Side-chain changes in a minibinder against a PepSY domain-containing protein

The target was a PepSY domain-containing protein from Lactobacillaceae.

Target sequence: MDNVAQQEVTQREMMKIIGLFRKNGFRGEYETFDRGEVQDEYMVVLTDEKSGVKGLFKVDLGTGSIEFQHVVMD

Starting binder: MSERERELERLKRAYIEAVRRGDSEAIERLLSEVAKIPGEAADEFLEFVAERGGEKHRLMATFILKARAIARAAR

The two are predicted to dock like this:
Amino acid sequence: MDNVAQQEVTQREMMKIIGLFRKNGFRGEYETFDRGEVQDEYMVVLTDEKSGVKGLFKVDLGTGSIEFQHVVMD
Amino acid sequence: MSERERELERLKRAYIEAVRRGDSEAIERLLSEVAKIPGEAADEFLEFVAERGGEKHRLMATFILKARAIARAAR
């Protein structure tokens, strides 16, 4: 039985998140997928294909929203 | 001069100085820092760099502008 308290983001969830980013014109490599503090919320790091810049985004699959947080330096 | 205009001029001065030094990392740090600043001055500065910067910095500024715009559209 999976550890429900520390559920990793599923492949199905990742595919939905990737689809949402692509629908909104983002392309690149997804570095990490983490759960947020509340249900349907995720924290995602995307490396932009053209610029190579990493952005941290908060994603809500319930509302279909993407909220940029900050550039990830390193 | 308004506070917005003063802030924009400060950002442009920092950018131009870094360009004169050839300090690409300073420009990247400046863009990363500006990405966190709410308001029109930050967007205007990013647009300035997206139009006039070196290729890497234009692409970075363009990505940051797009990322900031989607947060507003998702409200």

All structures and binding changes described here were computed, not measured, and reflect how a structure prediction model rated each variant's interface.

Round 1 made the change A71→M in helix 4 of the binder, and the modelled interface deteriorated. Alanine had rested against target E67, and methionine reached nothing more, so the longer side chain apparently added bulk without finding a partner. The starting design remained the parent, the best design so far and the basis for the next round.

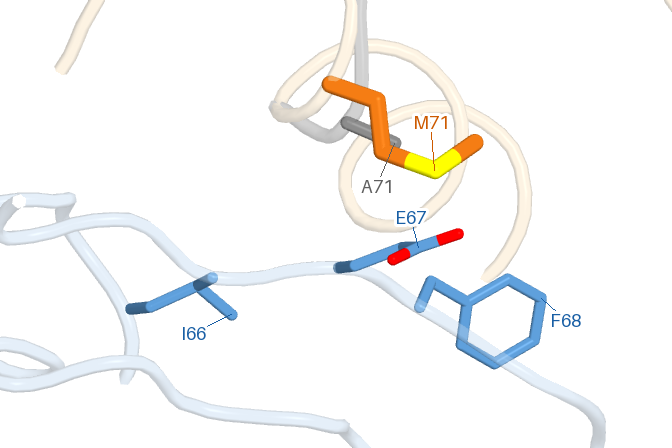
Binder A71→M near target I66, E67 and F68, with the old side chain in gray, the new one in orange and target residues in blue. Only one of the repeated predictions is pictured each time, with dashes for its possible hydrogen bonds; the discussion ignores those that don't recur across predictions.

Round 2 tried M60→E/A74→P, which left predicted binding about the same. Glutamate kept methionine's contact with target V53, while proline, in the binder's tail, gave up a marginal touch on target S65. Binder L59, F63 and A67 also lost contact with target K50, G55 and F26, respectively, at no evident net cost. Neither change was kept.

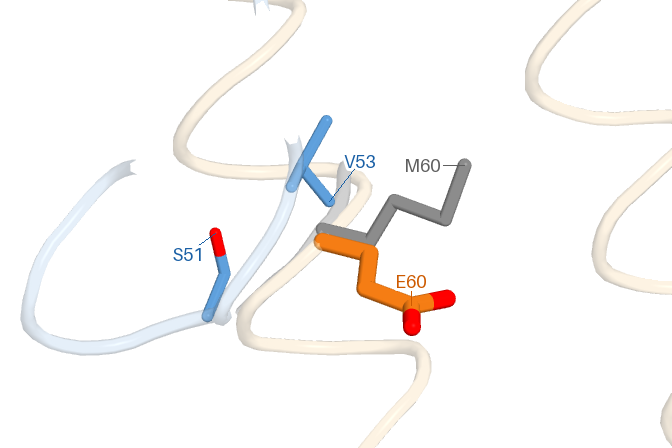
Binder M60→E beside target S51 and V53.

In round 3, S32→A in helix 2 brought a predicted gain. Both residues lay against target V71 and M73, so no new contact explained it. Those target side chains are nonpolar, and removing the serine hydroxyl plausibly spared the cost of shielding a polar group from water. This variant became the parent.

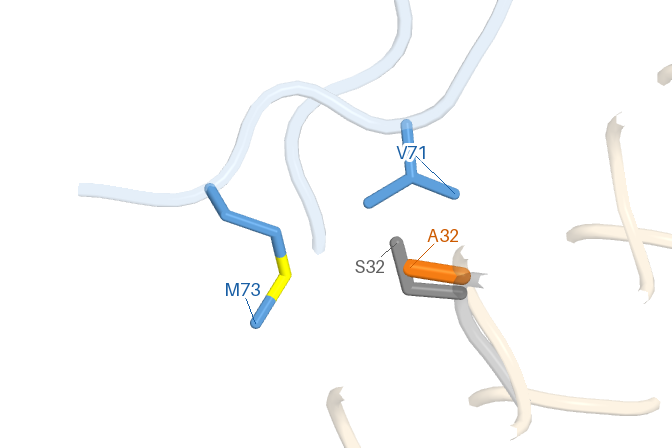
Binder S32→A facing target V71 and M73.

Round 4 combined F63→V/R68→F and was predicted to bind far worse. In the parent, binder F63 sat among target F26, D48, V53, G55 and F57, and binder R68 leaned on target F68. The variant could not be placed reliably on the target. Valine was probably too short to replace the ring, although this round could not separate the two changes. Both were dropped.

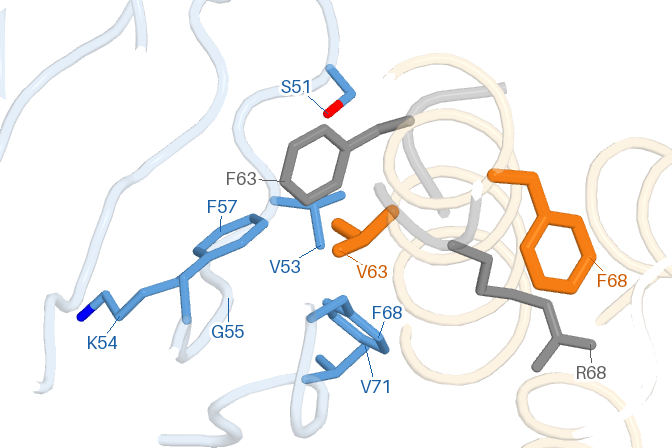
Binder F63→V/R68→F with target V53, G55, F57, F68 and V71.

With F63→Y/I70→L in round 5, the modelled interaction got much weaker. Leucine preserved isoleucine's contacts with target N24, F26 and I66. Tyrosine left target F26 and D48, reached target F68, and hydrogen-bonded to the target backbone at V53, K54 and G55. Its hydroxyl may have drawn the ring out of a better position, though leucine could also have contributed. The parent stayed as it was.

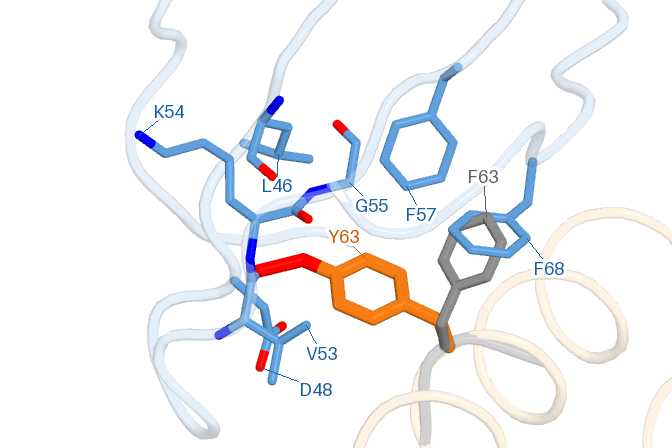
Binder F63→Y near target V53, K54, G55, F57 and F68, with the old binder laid onto the new pose.

Round 6 tested M60→F, and the modelled interface held about level. Phenylalanine touched target V53, as methionine had, and extended to target V71. The extra nonpolar contact brought no clear benefit, which together with round 2 suggested a tolerant position. M60 was retained.

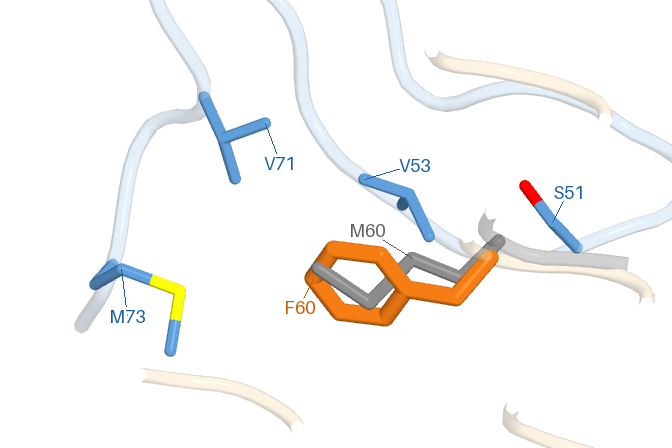
Binder M60→F alongside target S51, V53, V71 and M73.

Round 7 introduced K66→Q/A71→S, a pair predicted to strengthen binding. Glutamine kept lysine's hydrogen bond to the backbone of target G25 and its contact with target F26, though it no longer pressed against G25. Serine stayed against target E67 and added a hydrogen bond to the backbone of target F68. A small hydroxyl suits an available backbone group on a strand, making that bond a plausible cause, but neither change was tested alone. Both were carried forward in the new parent.

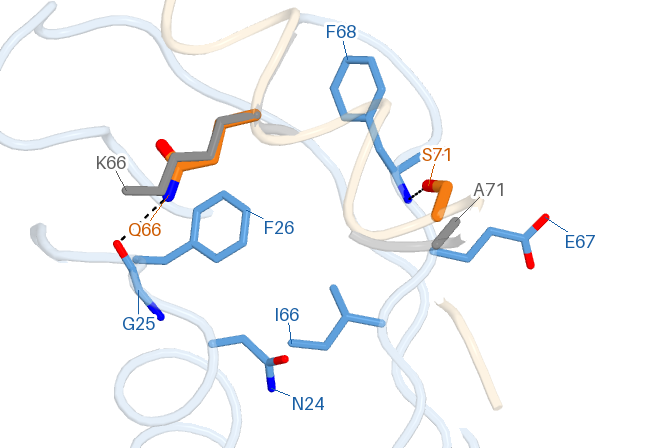
Binder K66→Q/A71→S with target G25, F26, E67 and F68.

Round 8 paired A35→S/A67→L and produced a large predicted loss. Both alanines had touched target F68, and binder A67 also met target F57. No dependable arrangement of the complex emerged for the variant. Leucine may have crowded these aromatic rings, or serine may have set a polar group against one of them. The pair was discarded.

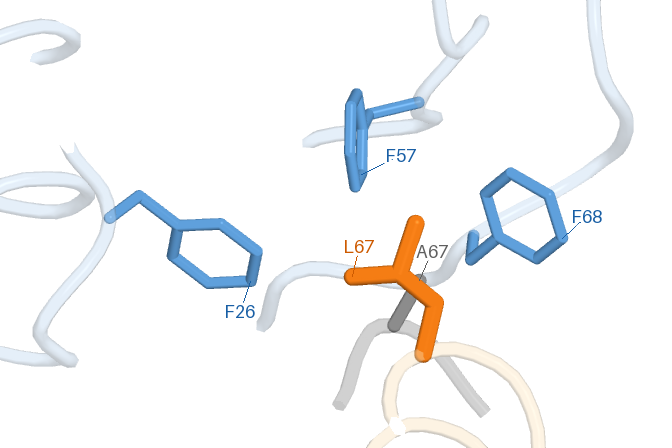
Binder A67→L next to target F26, F57 and F68.

In round 9, F63→Y was made alone, and the modelled interface deteriorated sharply. Tyrosine still met target F26, D48 and V53 but lost target G55 and F57. An added hydroxyl was therefore enough for a large predicted penalty, probably because this mostly nonpolar pocket could not accommodate it with the ring fully seated. The parent kept F63.

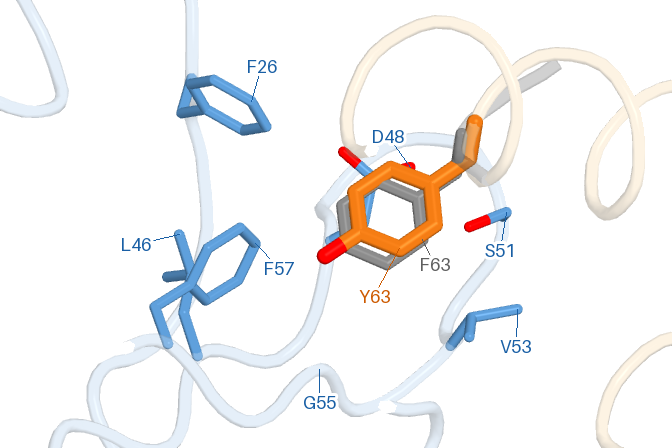
Binder F63→Y among target F26, D48, V53, G55 and F57.

Round 10 tried F63→A, which was predicted to weaken binding greatly. The model found no convincing placement for this binder, so its contacts could not be read. A methyl group could hardly span the space between target F26, V53 and F57, and the result suggested that the phenyl ring anchored the interface. The change was not adopted.

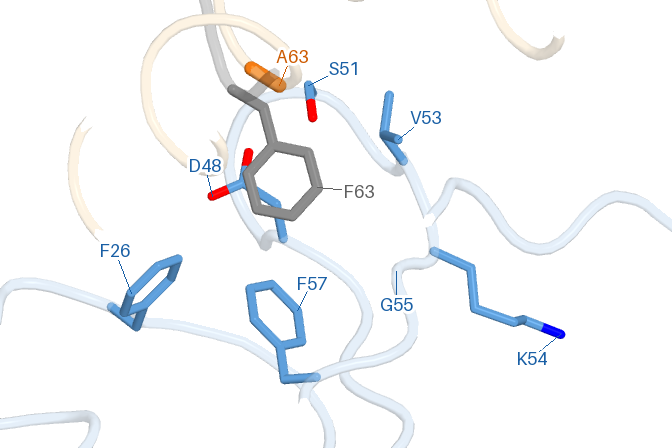
Binder F63→A with target F26, D48, V53, G55 and F57.

Round 11 placed E28→R in helix 2, with essentially no effect on predicted binding. Glutamate had only grazed target M73, whereas arginine lay along it. Neither the fuller contact nor the reversed charge seemed to matter, as might be expected at the rim of an interface. The parent was unchanged.

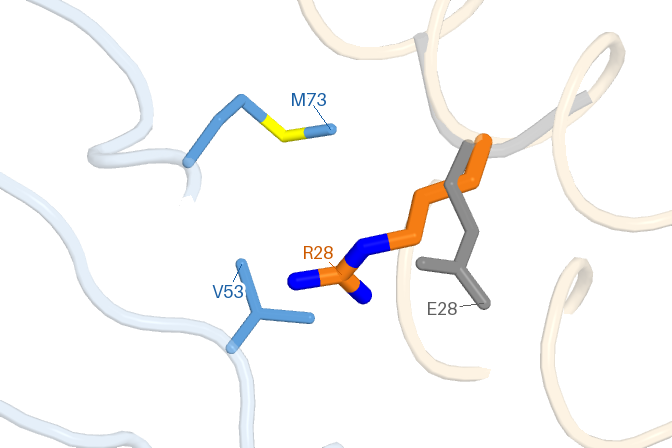
Binder E28→R near target V53 and M73.

After A67→Q/S71→A in round 12, the design was predicted to bind much worse. Its position on the target became uncertain. Returning to alanine removed the hydroxyl that had bonded to the backbone of target F68, while glutamine put a longer, polar side chain where binder A67 had fitted against target F57 and F68. Earlier parents had docked with A71, so glutamine was the likelier cause. Neither change was carried forward.

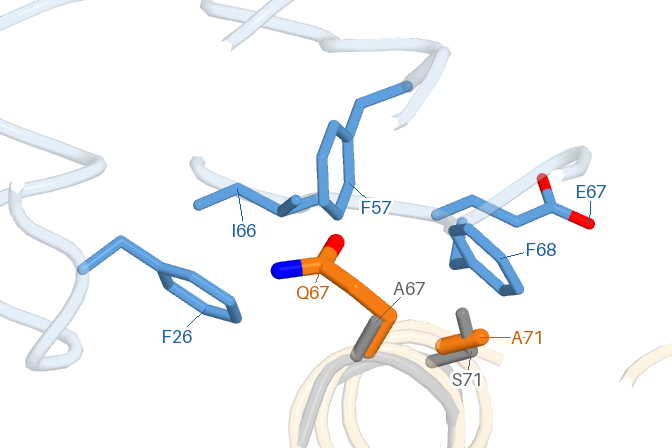
Binder A67→Q/S71→A near target F57, E67 and F68, with the variant laid onto the earlier design's pose.

Round 13 made Q66→F/A67→L, and the modelled interaction became far weaker. Phenylalanine stayed against target F26 but could not make glutamine's hydrogen bond to target G25. Leucine kept alanine's partners, target F57 and F68, yet its neighbours shifted: binder F63 traded target G55 and F57 for T47, binder I70 lost target N24, and binder S71 gained a bond to the backbone of target I66. The added bulk may have displaced helix 4. The pair was set aside.

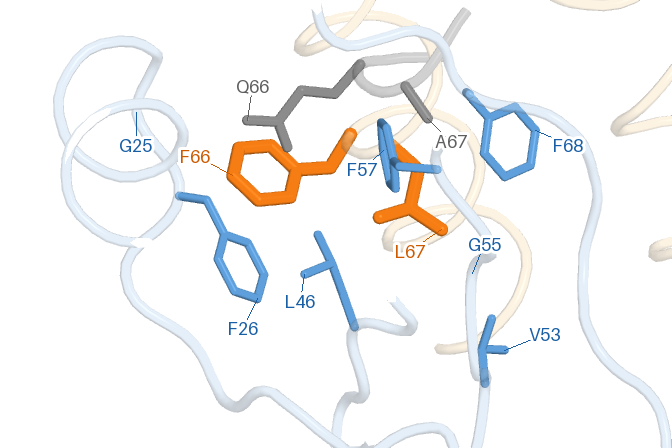
Binder Q66→F/A67→L beside target G25, F26, F57 and F68.

In round 14, R75→E gave neither a predicted gain nor a loss. The binder's terminal residue made no lasting contact with the target as either arginine or glutamate, which probably explained why its charge mattered so little. R75 stayed.

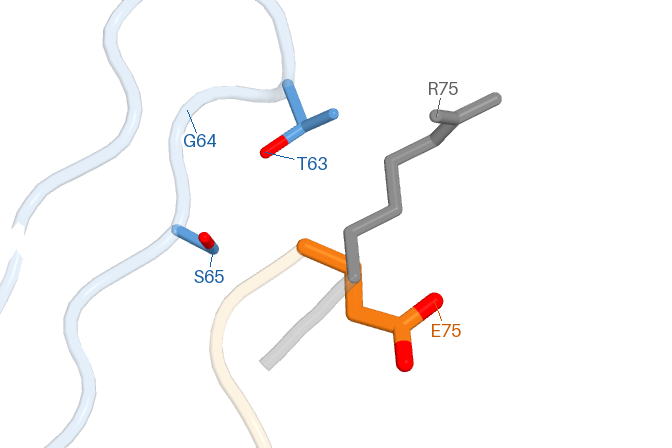
Binder R75→E with target T63, G64 and S65.

Round 15 tested A35→L/L59→V and gave a large predicted loss. Leucine kept alanine's contact with target F68 and added target H70, while valine touched target K50 and S51 as binder L59 had. Binder F63, however, lost target G55. A larger residue on helix 2 may have propped the binder away, but these modest shifts did not clearly explain the size of the loss or which change caused it. Both were rejected.

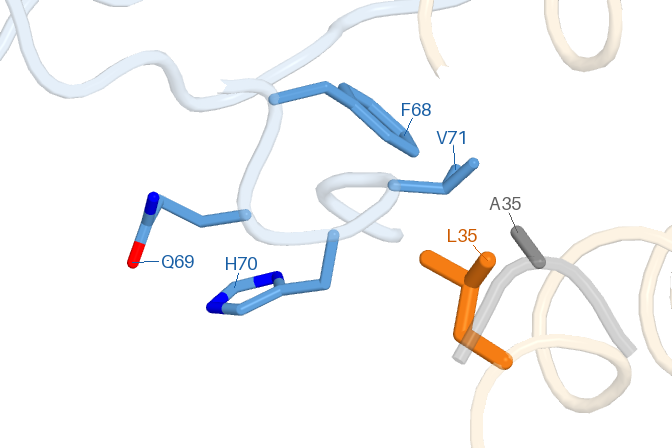
Binder A35→L next to target F68, Q69, H70 and V71.

With F63→M in round 16, the modelled interface deteriorated severely. Methionine held on to target D48, V53 and F57 and reached target F68, but lost target F26 and G55. Binder L59 and S71 also slipped off target K50 and E67, respectively. Hydrophobic character alone seemed insufficient, as a flexible chain does not reproduce a flat, rigid ring. The parent again kept F63.

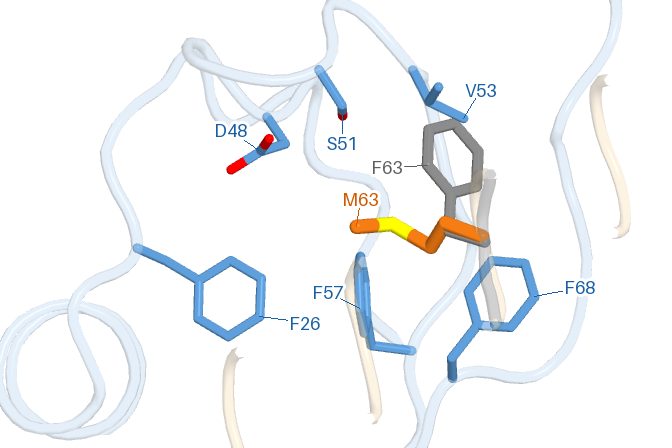
Binder F63→M among target F26, D48, V53, F57 and F68, with the old binder laid onto the new pose.

Round 17 introduced A32→D, which was predicted to bind far worse. Aspartate had the same neighbours as alanine, target V71 and M73, so the likely cost was holding a charge against nonpolar side chains. That reading fitted the whole series here, with alanine ahead of polar serine and far ahead of charged aspartate. A32 was retained.

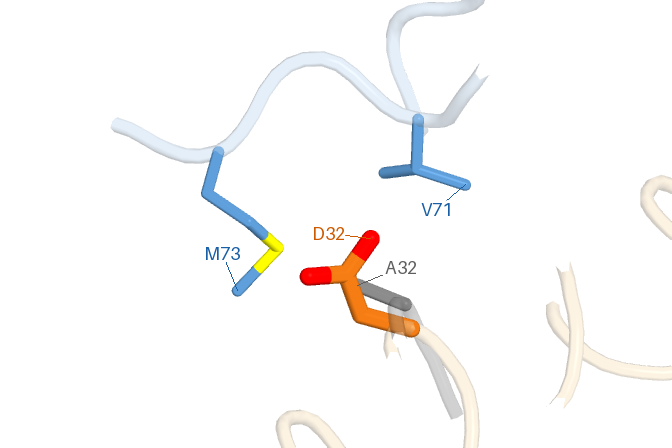
Binder A32→D facing target V71 and M73.

The best design overall was the parent from round 7, carrying S32→A/K66→Q/A71→S. It was predicted to bind far better than the starting design, and its interface was modelled with confidence.

Final binder: MSERERELERLKRAYIEAVRRGDSEAIERLLAEVAKIPGEAADEFLEFVAERGGEKHRLMATFILQARAISRAAR

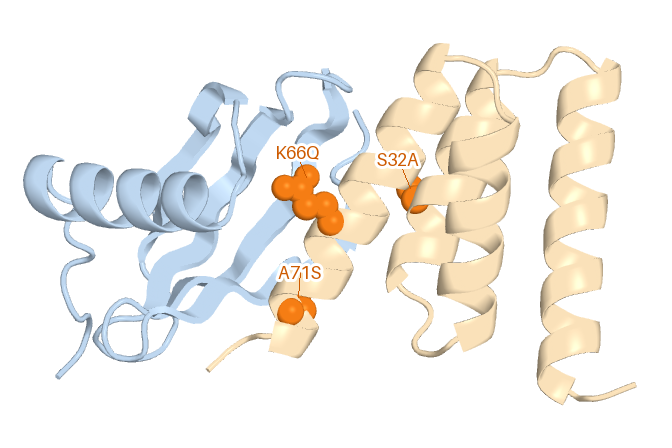
The whole final complex, with the target in pale blue, the binder in pale orange and the side chains that differ from the start as orange spheres.

For this target, the predictions favored an interface carried by binder helix 4, centred on phenylalanine at position 63 in the pocket lined by target F26, D48, V53, G55 and F57. Nearby, they favored alanine at binder position 67 against target F57 and F68, and the binder pair Q66 and S71, hydrogen-bonded to the target backbone at G25 and F68. Binder L59 and I70 supplied nonpolar contacts on either side. On helix 2, the preference was for small nonpolar side chains, with alanine at position 32 against target V71 and M73 and, less certainly, at position 35 against target F68. Binder positions 28, 60, 74 and 75 tolerated what was tried but offered no predicted gain.

The predictions argued against replacing binder F63, even with tyrosine or methionine, against serine or aspartate at position 32, and against methionine at position 71. They also disfavored larger side chains at binder positions 35 and 67, although those were only ever tested alongside another change.